Fitting a nanobody to the helix and strand of HemP

How does a protein grip a surface made largely of small side chains and bare backbone? That is the problem at this site on HemP, a hemin uptake protein from Hyphomicrobiales, where an alanine-rich helix turns through a glycine loop into a strand. Every structure and binding effect described here is computed, not measured.

The target sequence is MIEYQPRYQTRTDEMVAELRKAAGAAAPMDPKLVIKRKTAEIATAMALLHGGDWRVQVDHHAGMVLVVRR

The starting nanobody, numbered sequentially rather than by an antibody scheme, is QVQLVESGGGVVQPGRSLRLSCAASGSISSFAVLGWYRQAPGKQRELVASILTSNGYTNYADSVKGRFTISRDNSKNTMYLQMNSLKPEDTAVYYCYATRFLSETDDVLELRSYWGQGTQVTVSS

Predicted starting complex, target first:
Amino acid sequence: MIEYQPRYQTRTDEMVAELRKAAGAAAPMDPKLVIKRKTAEIATAMALLHGGDWRVQVDHHAGMVLVVRR
Amino acid sequence: QVQLVESGGGVVQPGRSLRLSCAASGSISSFAVLGWYRQAPGKQRELVASILTSNGYTNYADSVKGRFTISRDNSKNTMYLQMNSLKPEDTAVYYCYATRFLSETDDVLELRSYWGQGTQVTVSS
Repeated sequence: MIEYQPRYQTRTDEMVAELRKAAGAAAPMDPKLVIKRKTAEIATAMALLHGGDWRVQVDHHAGMVLVVRR
Repeated sequence: QVQLVESGGGVVQPGRSLRLSCAASGSISSFAVLGWYRQAPGKQRELVASILTSNGYTNYADSVKGRFTISRDNSKNTMYLQMNSLKPEDTAVYYCYATRFLSETDDVLELRSYWGQGTQVTVSS
């Protein structure tokens, strides 16, 4: 049985909204940079748990974010 | 160039302890994950222990929890594996490894591993 973990992407919009409310109009981070940083964190966590090499691929045109073991 | 050199392996009796060291040629703080793998004869290489460099969070294989401890000393550019209560099943070549990010393009990021040569640990009566 494959163990399924929730994706952090579902919380990104909530976090941005909360930061805007708390900061009273603080500028939001660049969403492309947010995606790059968050997927790097996911790859690092996977390497911590399972070892091995990991690849992050972001395809904004196709609407895909991929973190895979190599 | 990243070089990792293990030391501290040997032949010991069951129940004894060994401490493995892994010296790095570059700063270990530049890596995302540091860790130890082992490979017994005829088996696949398996993760033993790992540590997250950003905050020190550790992870262990179930077979070694409570017996093995991973640690690091950034000032000596060295990580360690303390192996207590050794069992014959722990007999293997132990490899240290380190991972860091390599950016290939704006849309592709690789987390790439670097490996030492390995050090033999033999646990037998």

The nanobody's CDR3 loop pairs with the target strand, while CDR1, CDR2 and the framework surround the helix end. Each design modifies the best so far, the incumbent.

The first design swaps valine 33 to isoleucine, threonine 99 to aspartate and aspartate 107 to glycine. Val33 rests on target Ala47 and Leu48, Thr99 grazes target Gly52, and Asp107 pairs backbones with target Val58. The combination is predicted to weaken binding. No reliable pose emerges, so the cause stays open.

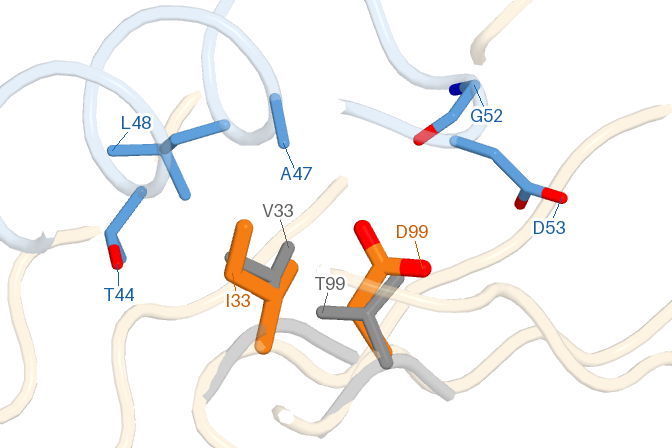
Valine 33 to isoleucine and threonine 99 to aspartate near target Ala47, Leu48 and Gly52, with old side chains gray, new ones orange and target residues blue. These views use one predicted model apiece and draw its polar contacts as dashes; the discussion ignores those that don't recur across predictions.

Next come alanine 32 to asparagine, phenylalanine 101 to leucine and leucine 109 to glycine. Ala32 brushes target Thr44, Phe101 covers target Ala40, and Leu109 lies against target Ala40 and Val56. This design scores below the incumbent. Gly109 keeps only its backbone bond to Val56, Leu101 hardly reaches Ala40, and binder Glu110 loses its salt bridge to target Arg55. Reduced nonpolar cover is a plausible cause.

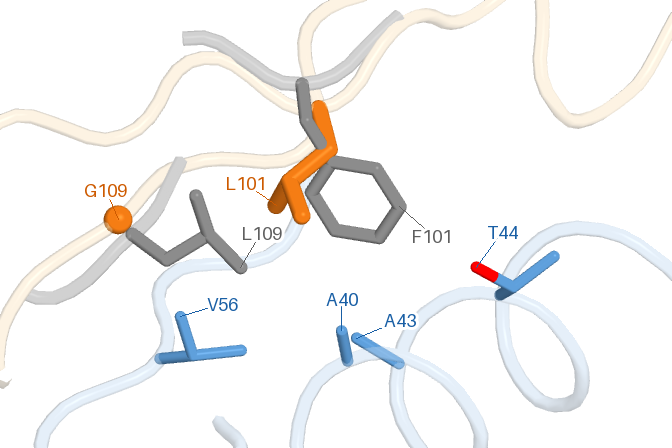
Leucine 109 to glycine and phenylalanine 101 to leucine near target Ala40 and Val56.

A single swap, leucine 109 to isoleucine, alters that same contact with target Ala40 and Val56. Predicted binding is about unchanged, and the incumbent stays. Ile109 keeps both partners and adds target Lys36, suggesting that the spot tolerates different nonpolar shapes.

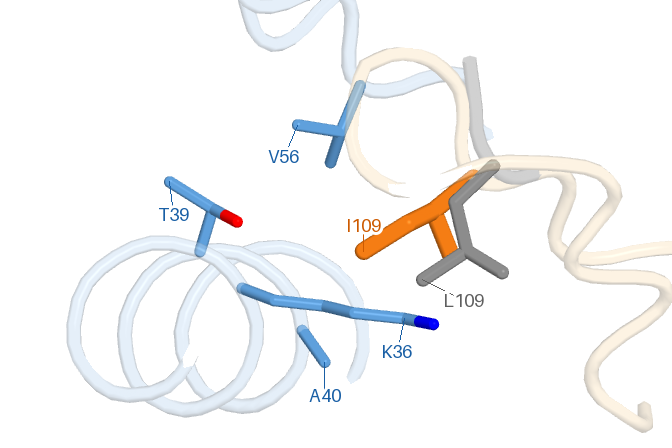
Leucine 109 to isoleucine beside target Lys36, Ala40 and Val56.

The following design swaps valine 108 to glutamine, glutamate 110 to aspartate and leucine 111 to histidine. Val108 and Glu110 flank target Arg55, while Leu111 sits against target Ala43 and Trp54. By the model, it is far less likely to bind. Its placement is uncertain, though making two nonpolar contacts polar could be costly.

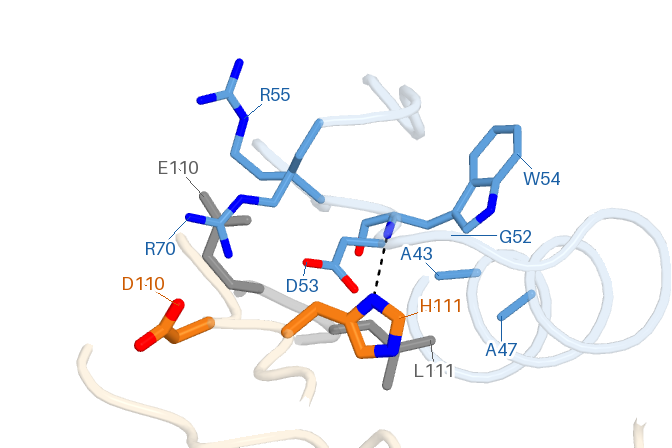
Leucine 111 to histidine and glutamate 110 to aspartate near target Ala43, Trp54 and Arg55.

Serine 50 to isoleucine accompanies aspartate 107 to asparagine and glutamate 110 to tryptophan. Ser50 hydrogen-bonds to target Leu48's backbone, Asp107 pairs with target Val58, and Glu110 forms the Arg55 salt bridge. The result scores below the incumbent, without a dependable pose. Losing either the hydroxyl or the bridging charge might be responsible.

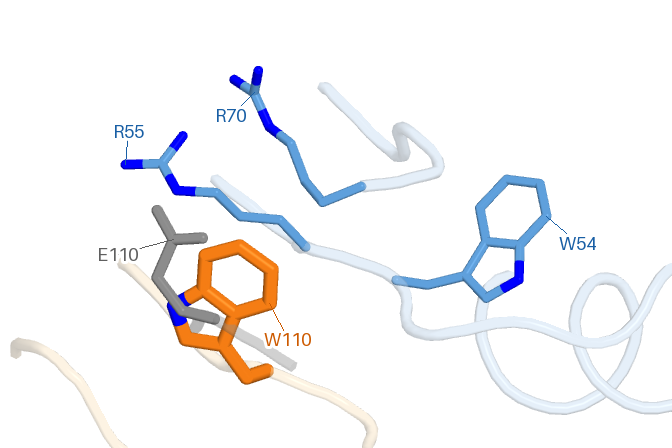
Glutamate 110 to tryptophan near target Trp54, Arg55 and Arg70.

Another design combines alanine 32 to asparagine, valine 108 to isoleucine and leucine 109 to methionine. The old residues meet target Thr44 (faintly), Arg55, and Ala40 and Val56, respectively. These swaps are predicted to strengthen binding, and all enter the incumbent. Asn32 hydrogen-bonds to Thr44, Ile108 stays on Arg55, and Met109 extends to target Lys36. Fuller packing may help, but isoleucine also reached Lys36 without benefit, and no swap can take sole credit.

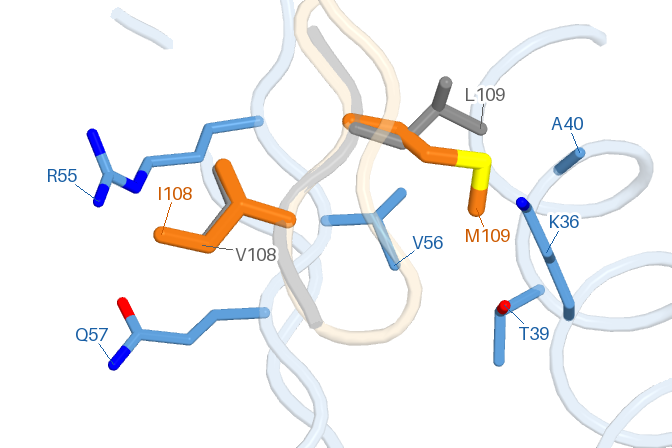
Leucine 109 to methionine and valine 108 to isoleucine near target Lys36, Ala40, Arg55 and Val56.

Tyrosine 97 to valine replaces a ring that now hydrogen-bonds to target Ala47's backbone and leans on target Leu48. The design scores above the incumbent and replaces it. Val97 has no lasting target contact, and Asn32 loses its bond. However, binder Tyr37 and Ser50 regain backbone bonds to target Gly52 and Leu48, and binder Leu47 returns to target His50. Removing the ring probably lets these neighbors seat better.

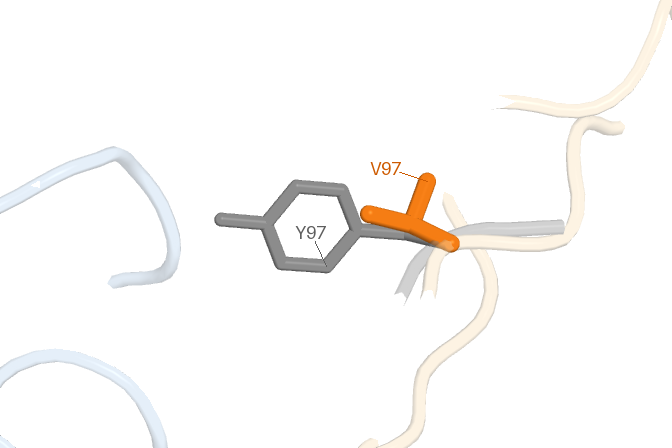
Tyrosine 97 to valine, with the old binder laid onto the new pose and no target residue close enough to draw.

Serine 50 to aspartate is tried with aspartate 106 to serine and aspartate 107 to glutamate. Ser50 holds target Leu48's backbone, Asp106 skims target Lys36, and Asp107 pairs with target Val58. Predicted binding weakens sharply, and no convincing complex forms. Aspartate may be repelled by the carbonyl oxygens at the helix end.

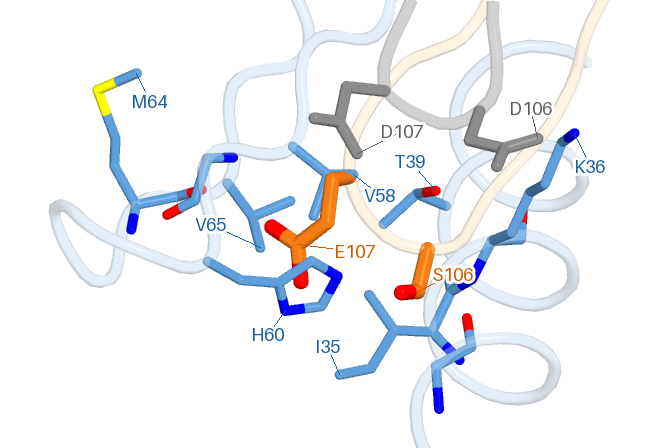
Aspartate 107 to glutamate and aspartate 106 to serine, laid onto the earlier pose near target Lys36 and Val58.

Serine 103 to glycine changes a CDR3 residue with no persistent target contact. The design scores level with the incumbent, which stays. Glycine makes no steady contact either, so this side chain seems dispensable.

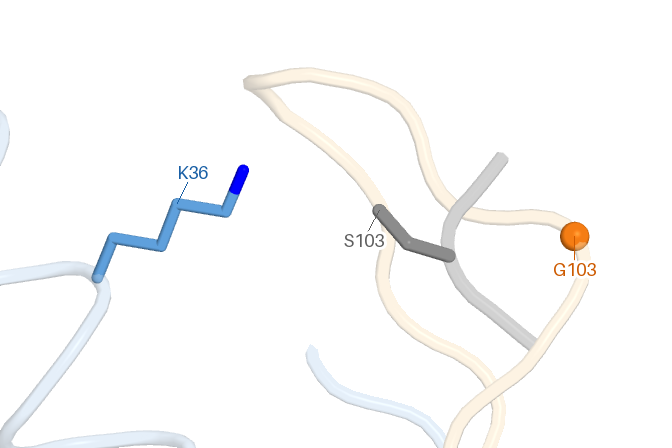
Serine 103 to glycine near target Lys36.

Then come isoleucine 51 to tryptophan, asparagine 59 to methionine and isoleucine 108 to leucine. Ile51 grazes target Leu48, Asn59 hydrogen-bonds to the backbone of target Leu48 and Leu49, and Ile108 lies on target Arg55. The model finds this design less likely to bind. Leu108 adds target Gln57, but Met59 keeps only packing, and the lost polar bonds may explain the decline.

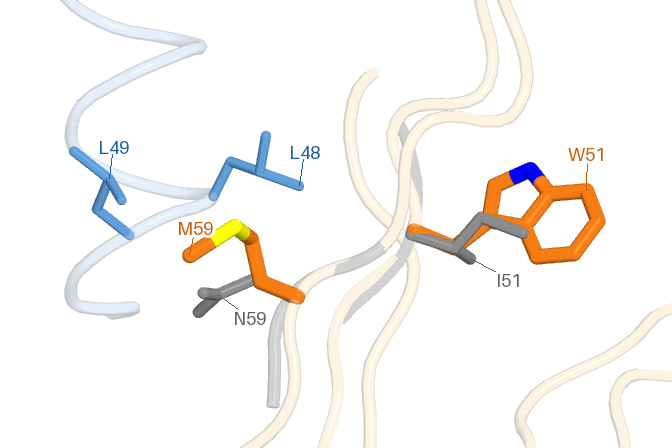
Asparagine 59 to methionine and isoleucine 51 to tryptophan beside target Leu48 and Leu49.

Serine 50 to glutamate, isoleucine 51 to proline and leucine 52 to proline alter consecutive residues that touch target Leu48. The design scores far below the incumbent and cannot be placed reliably. Prolines lack backbone hydrogen-bond donors and could distort CDR2, while glutamate brings charge to the helix end.

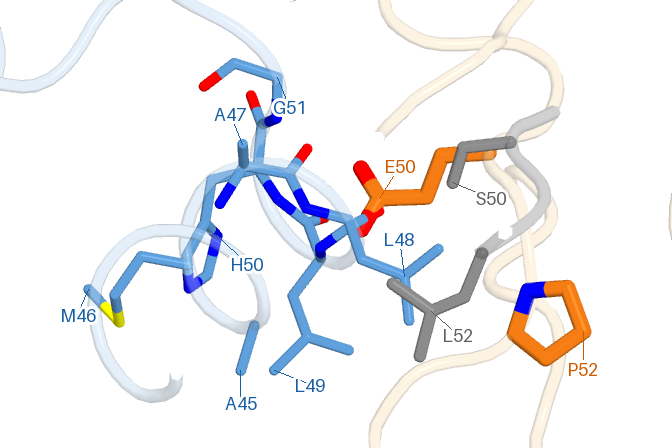
Leucine 52 to proline and serine 50 to glutamate, laid onto the earlier pose near target Ala47, Leu48 and Leu49.

Leucine 111 to glycine, alone, changes the residue against target Ala43 and Trp54. It is predicted to weaken binding greatly. The backbone bond to Trp54 survives, but the packing vanishes, and binder Phe101 shifts from target Ala40 toward Thr44 and Trp54. Leucine apparently fills a gap between helix and strand.

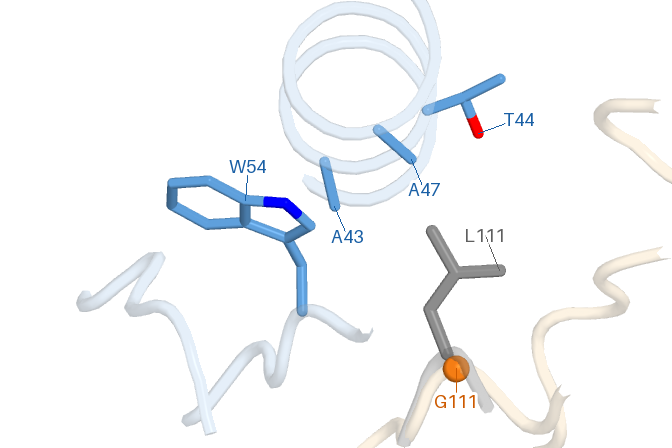
Leucine 111 to glycine beside target Ala43 and Trp54.

The next design swaps threonine 99 to serine, glutamate 110 to aspartate and serine 113 to glutamine. Thr99 brushes target Gly52, Glu110 bridges to target Arg55, and Ser113 hydrogen-bonds to target Asp53. By the model, it is more likely to bind, and it becomes the incumbent. Asp110 preserves the salt bridge, while Gln113 trades a side-chain bond to Asp53 for packing and a hydrogen bond at Gly52. That reach may help, although the swaps are not separated.

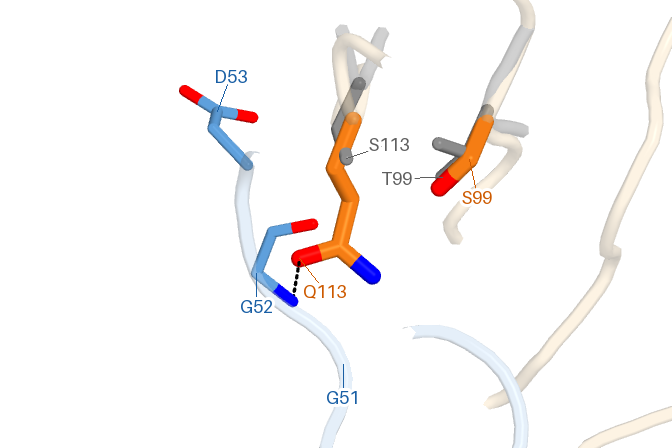
Serine 113 to glutamine and threonine 99 to serine near target Gly52 and Asp53.

Serine 50 to arginine revisits the hydroxyl bonded to target Leu48's backbone. This design scores far below the incumbent. Arg50 bonds to both Leu48 and Leu49, yet binder Leu47 leaves target His50 and binder Asn59 stops packing on Leu49. Crowding is a likely reason, consistent with every larger residue tried here.

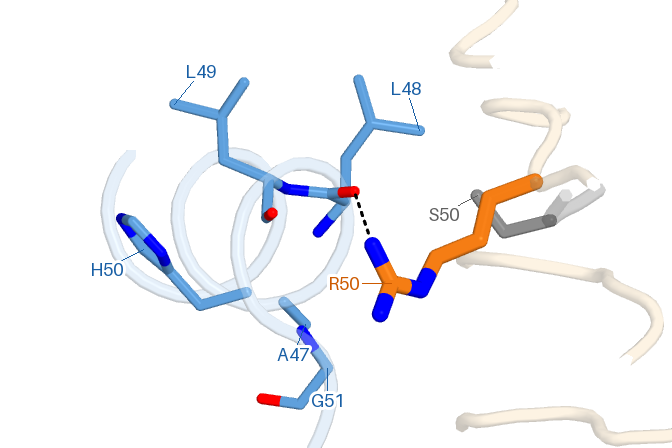
Serine 50 to arginine beside target Leu48, Leu49 and His50.

Aspartate 107 to histidine joins isoleucine 108 to tryptophan and arginine 112 to tyrosine. The old residues pair with target Val58, rest on target Arg55 and graze target Asp53, respectively. Predicted binding falls steeply. His107 keeps the backbone bond, Trp108 adds target Gln57, and Tyr112 presses on Asp53, so the contacts do not explain the loss.

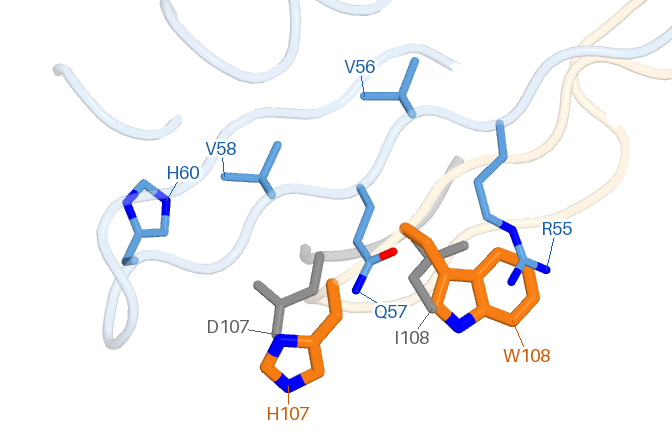
Isoleucine 108 to tryptophan and aspartate 107 to histidine near target Arg55, Gln57 and Val58.

Aspartate 106 to leucine comes with methionine 109 to leucine and leucine 111 to tyrosine. Asp106 skims target Lys36, Met109 covers target Lys36, Ala40 and Val56, and Leu111 meets target Ala43 and Trp54. The design is far less likely to bind, by the model, and has no trustworthy pose. Since leucine served at 109 originally, an ill-fitting Tyr111 is one suspect.

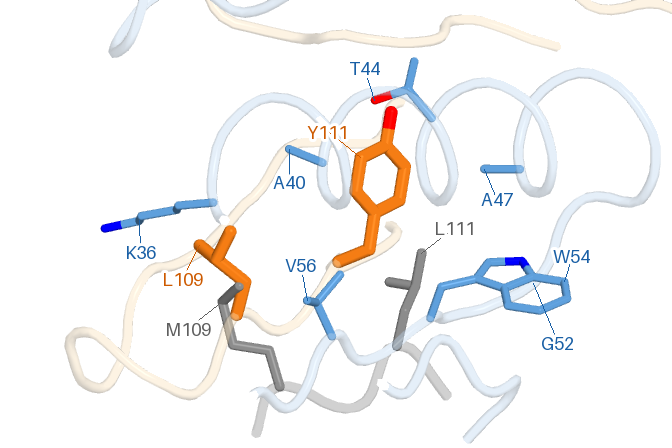
Methionine 109 to leucine and leucine 111 to tyrosine near target Ala40, Trp54 and Val56.

The best design overall carries Asn32, Val97, Ser99, Ile108, Met109, Asp110 and Gln113. It scores far above the start, with a confidently modelled interface.

Its sequence is QVQLVESGGGVVQPGRSLRLSCAASGSISSFNVLGWYRQAPGKQRELVASILTSNGYTNYADSVKGRFTISRDNSKNTMYLQMNSLKPEDTAVYYCVASRFLSETDDIMDLRQYWGQGTQVTVSS

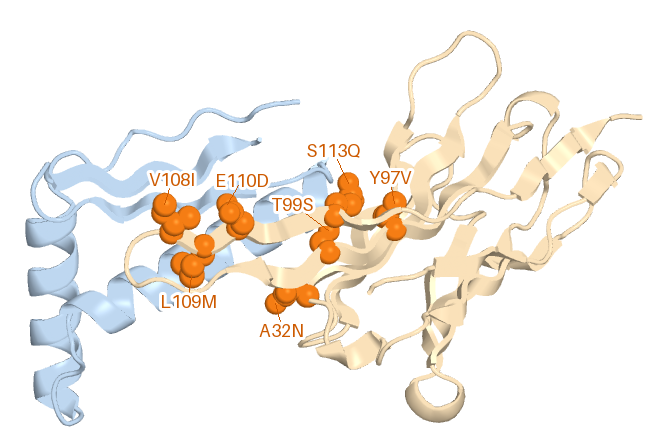
The final complex, with the target pale blue, the binder pale orange and side chains that differ from the start as orange spheres.

Against this target, the predictions favor a CDR3 whose backbone pairs with the strand at binder positions 107, 109 and 111. Leucine suits 111, a sizeable aliphatic residue suits 109, and Phe101 adds cover over the helix. Target Arg55 is met by a nonpolar residue at 108 and an acid at 110, and the glycine loop by Tyr37 and Gln113. At the helix end, the model prefers small, polar Ser50, a hydrogen-bonding Asn59, and valine over tyrosine at 97. It disfavors bulk at 50 and glycine at 111 most clearly. Charge at 50, rings at 111, prolines in CDR2 and replacements for Asp107 are also best avoided, although rings, prolines and the 107 swaps appear only in combinations.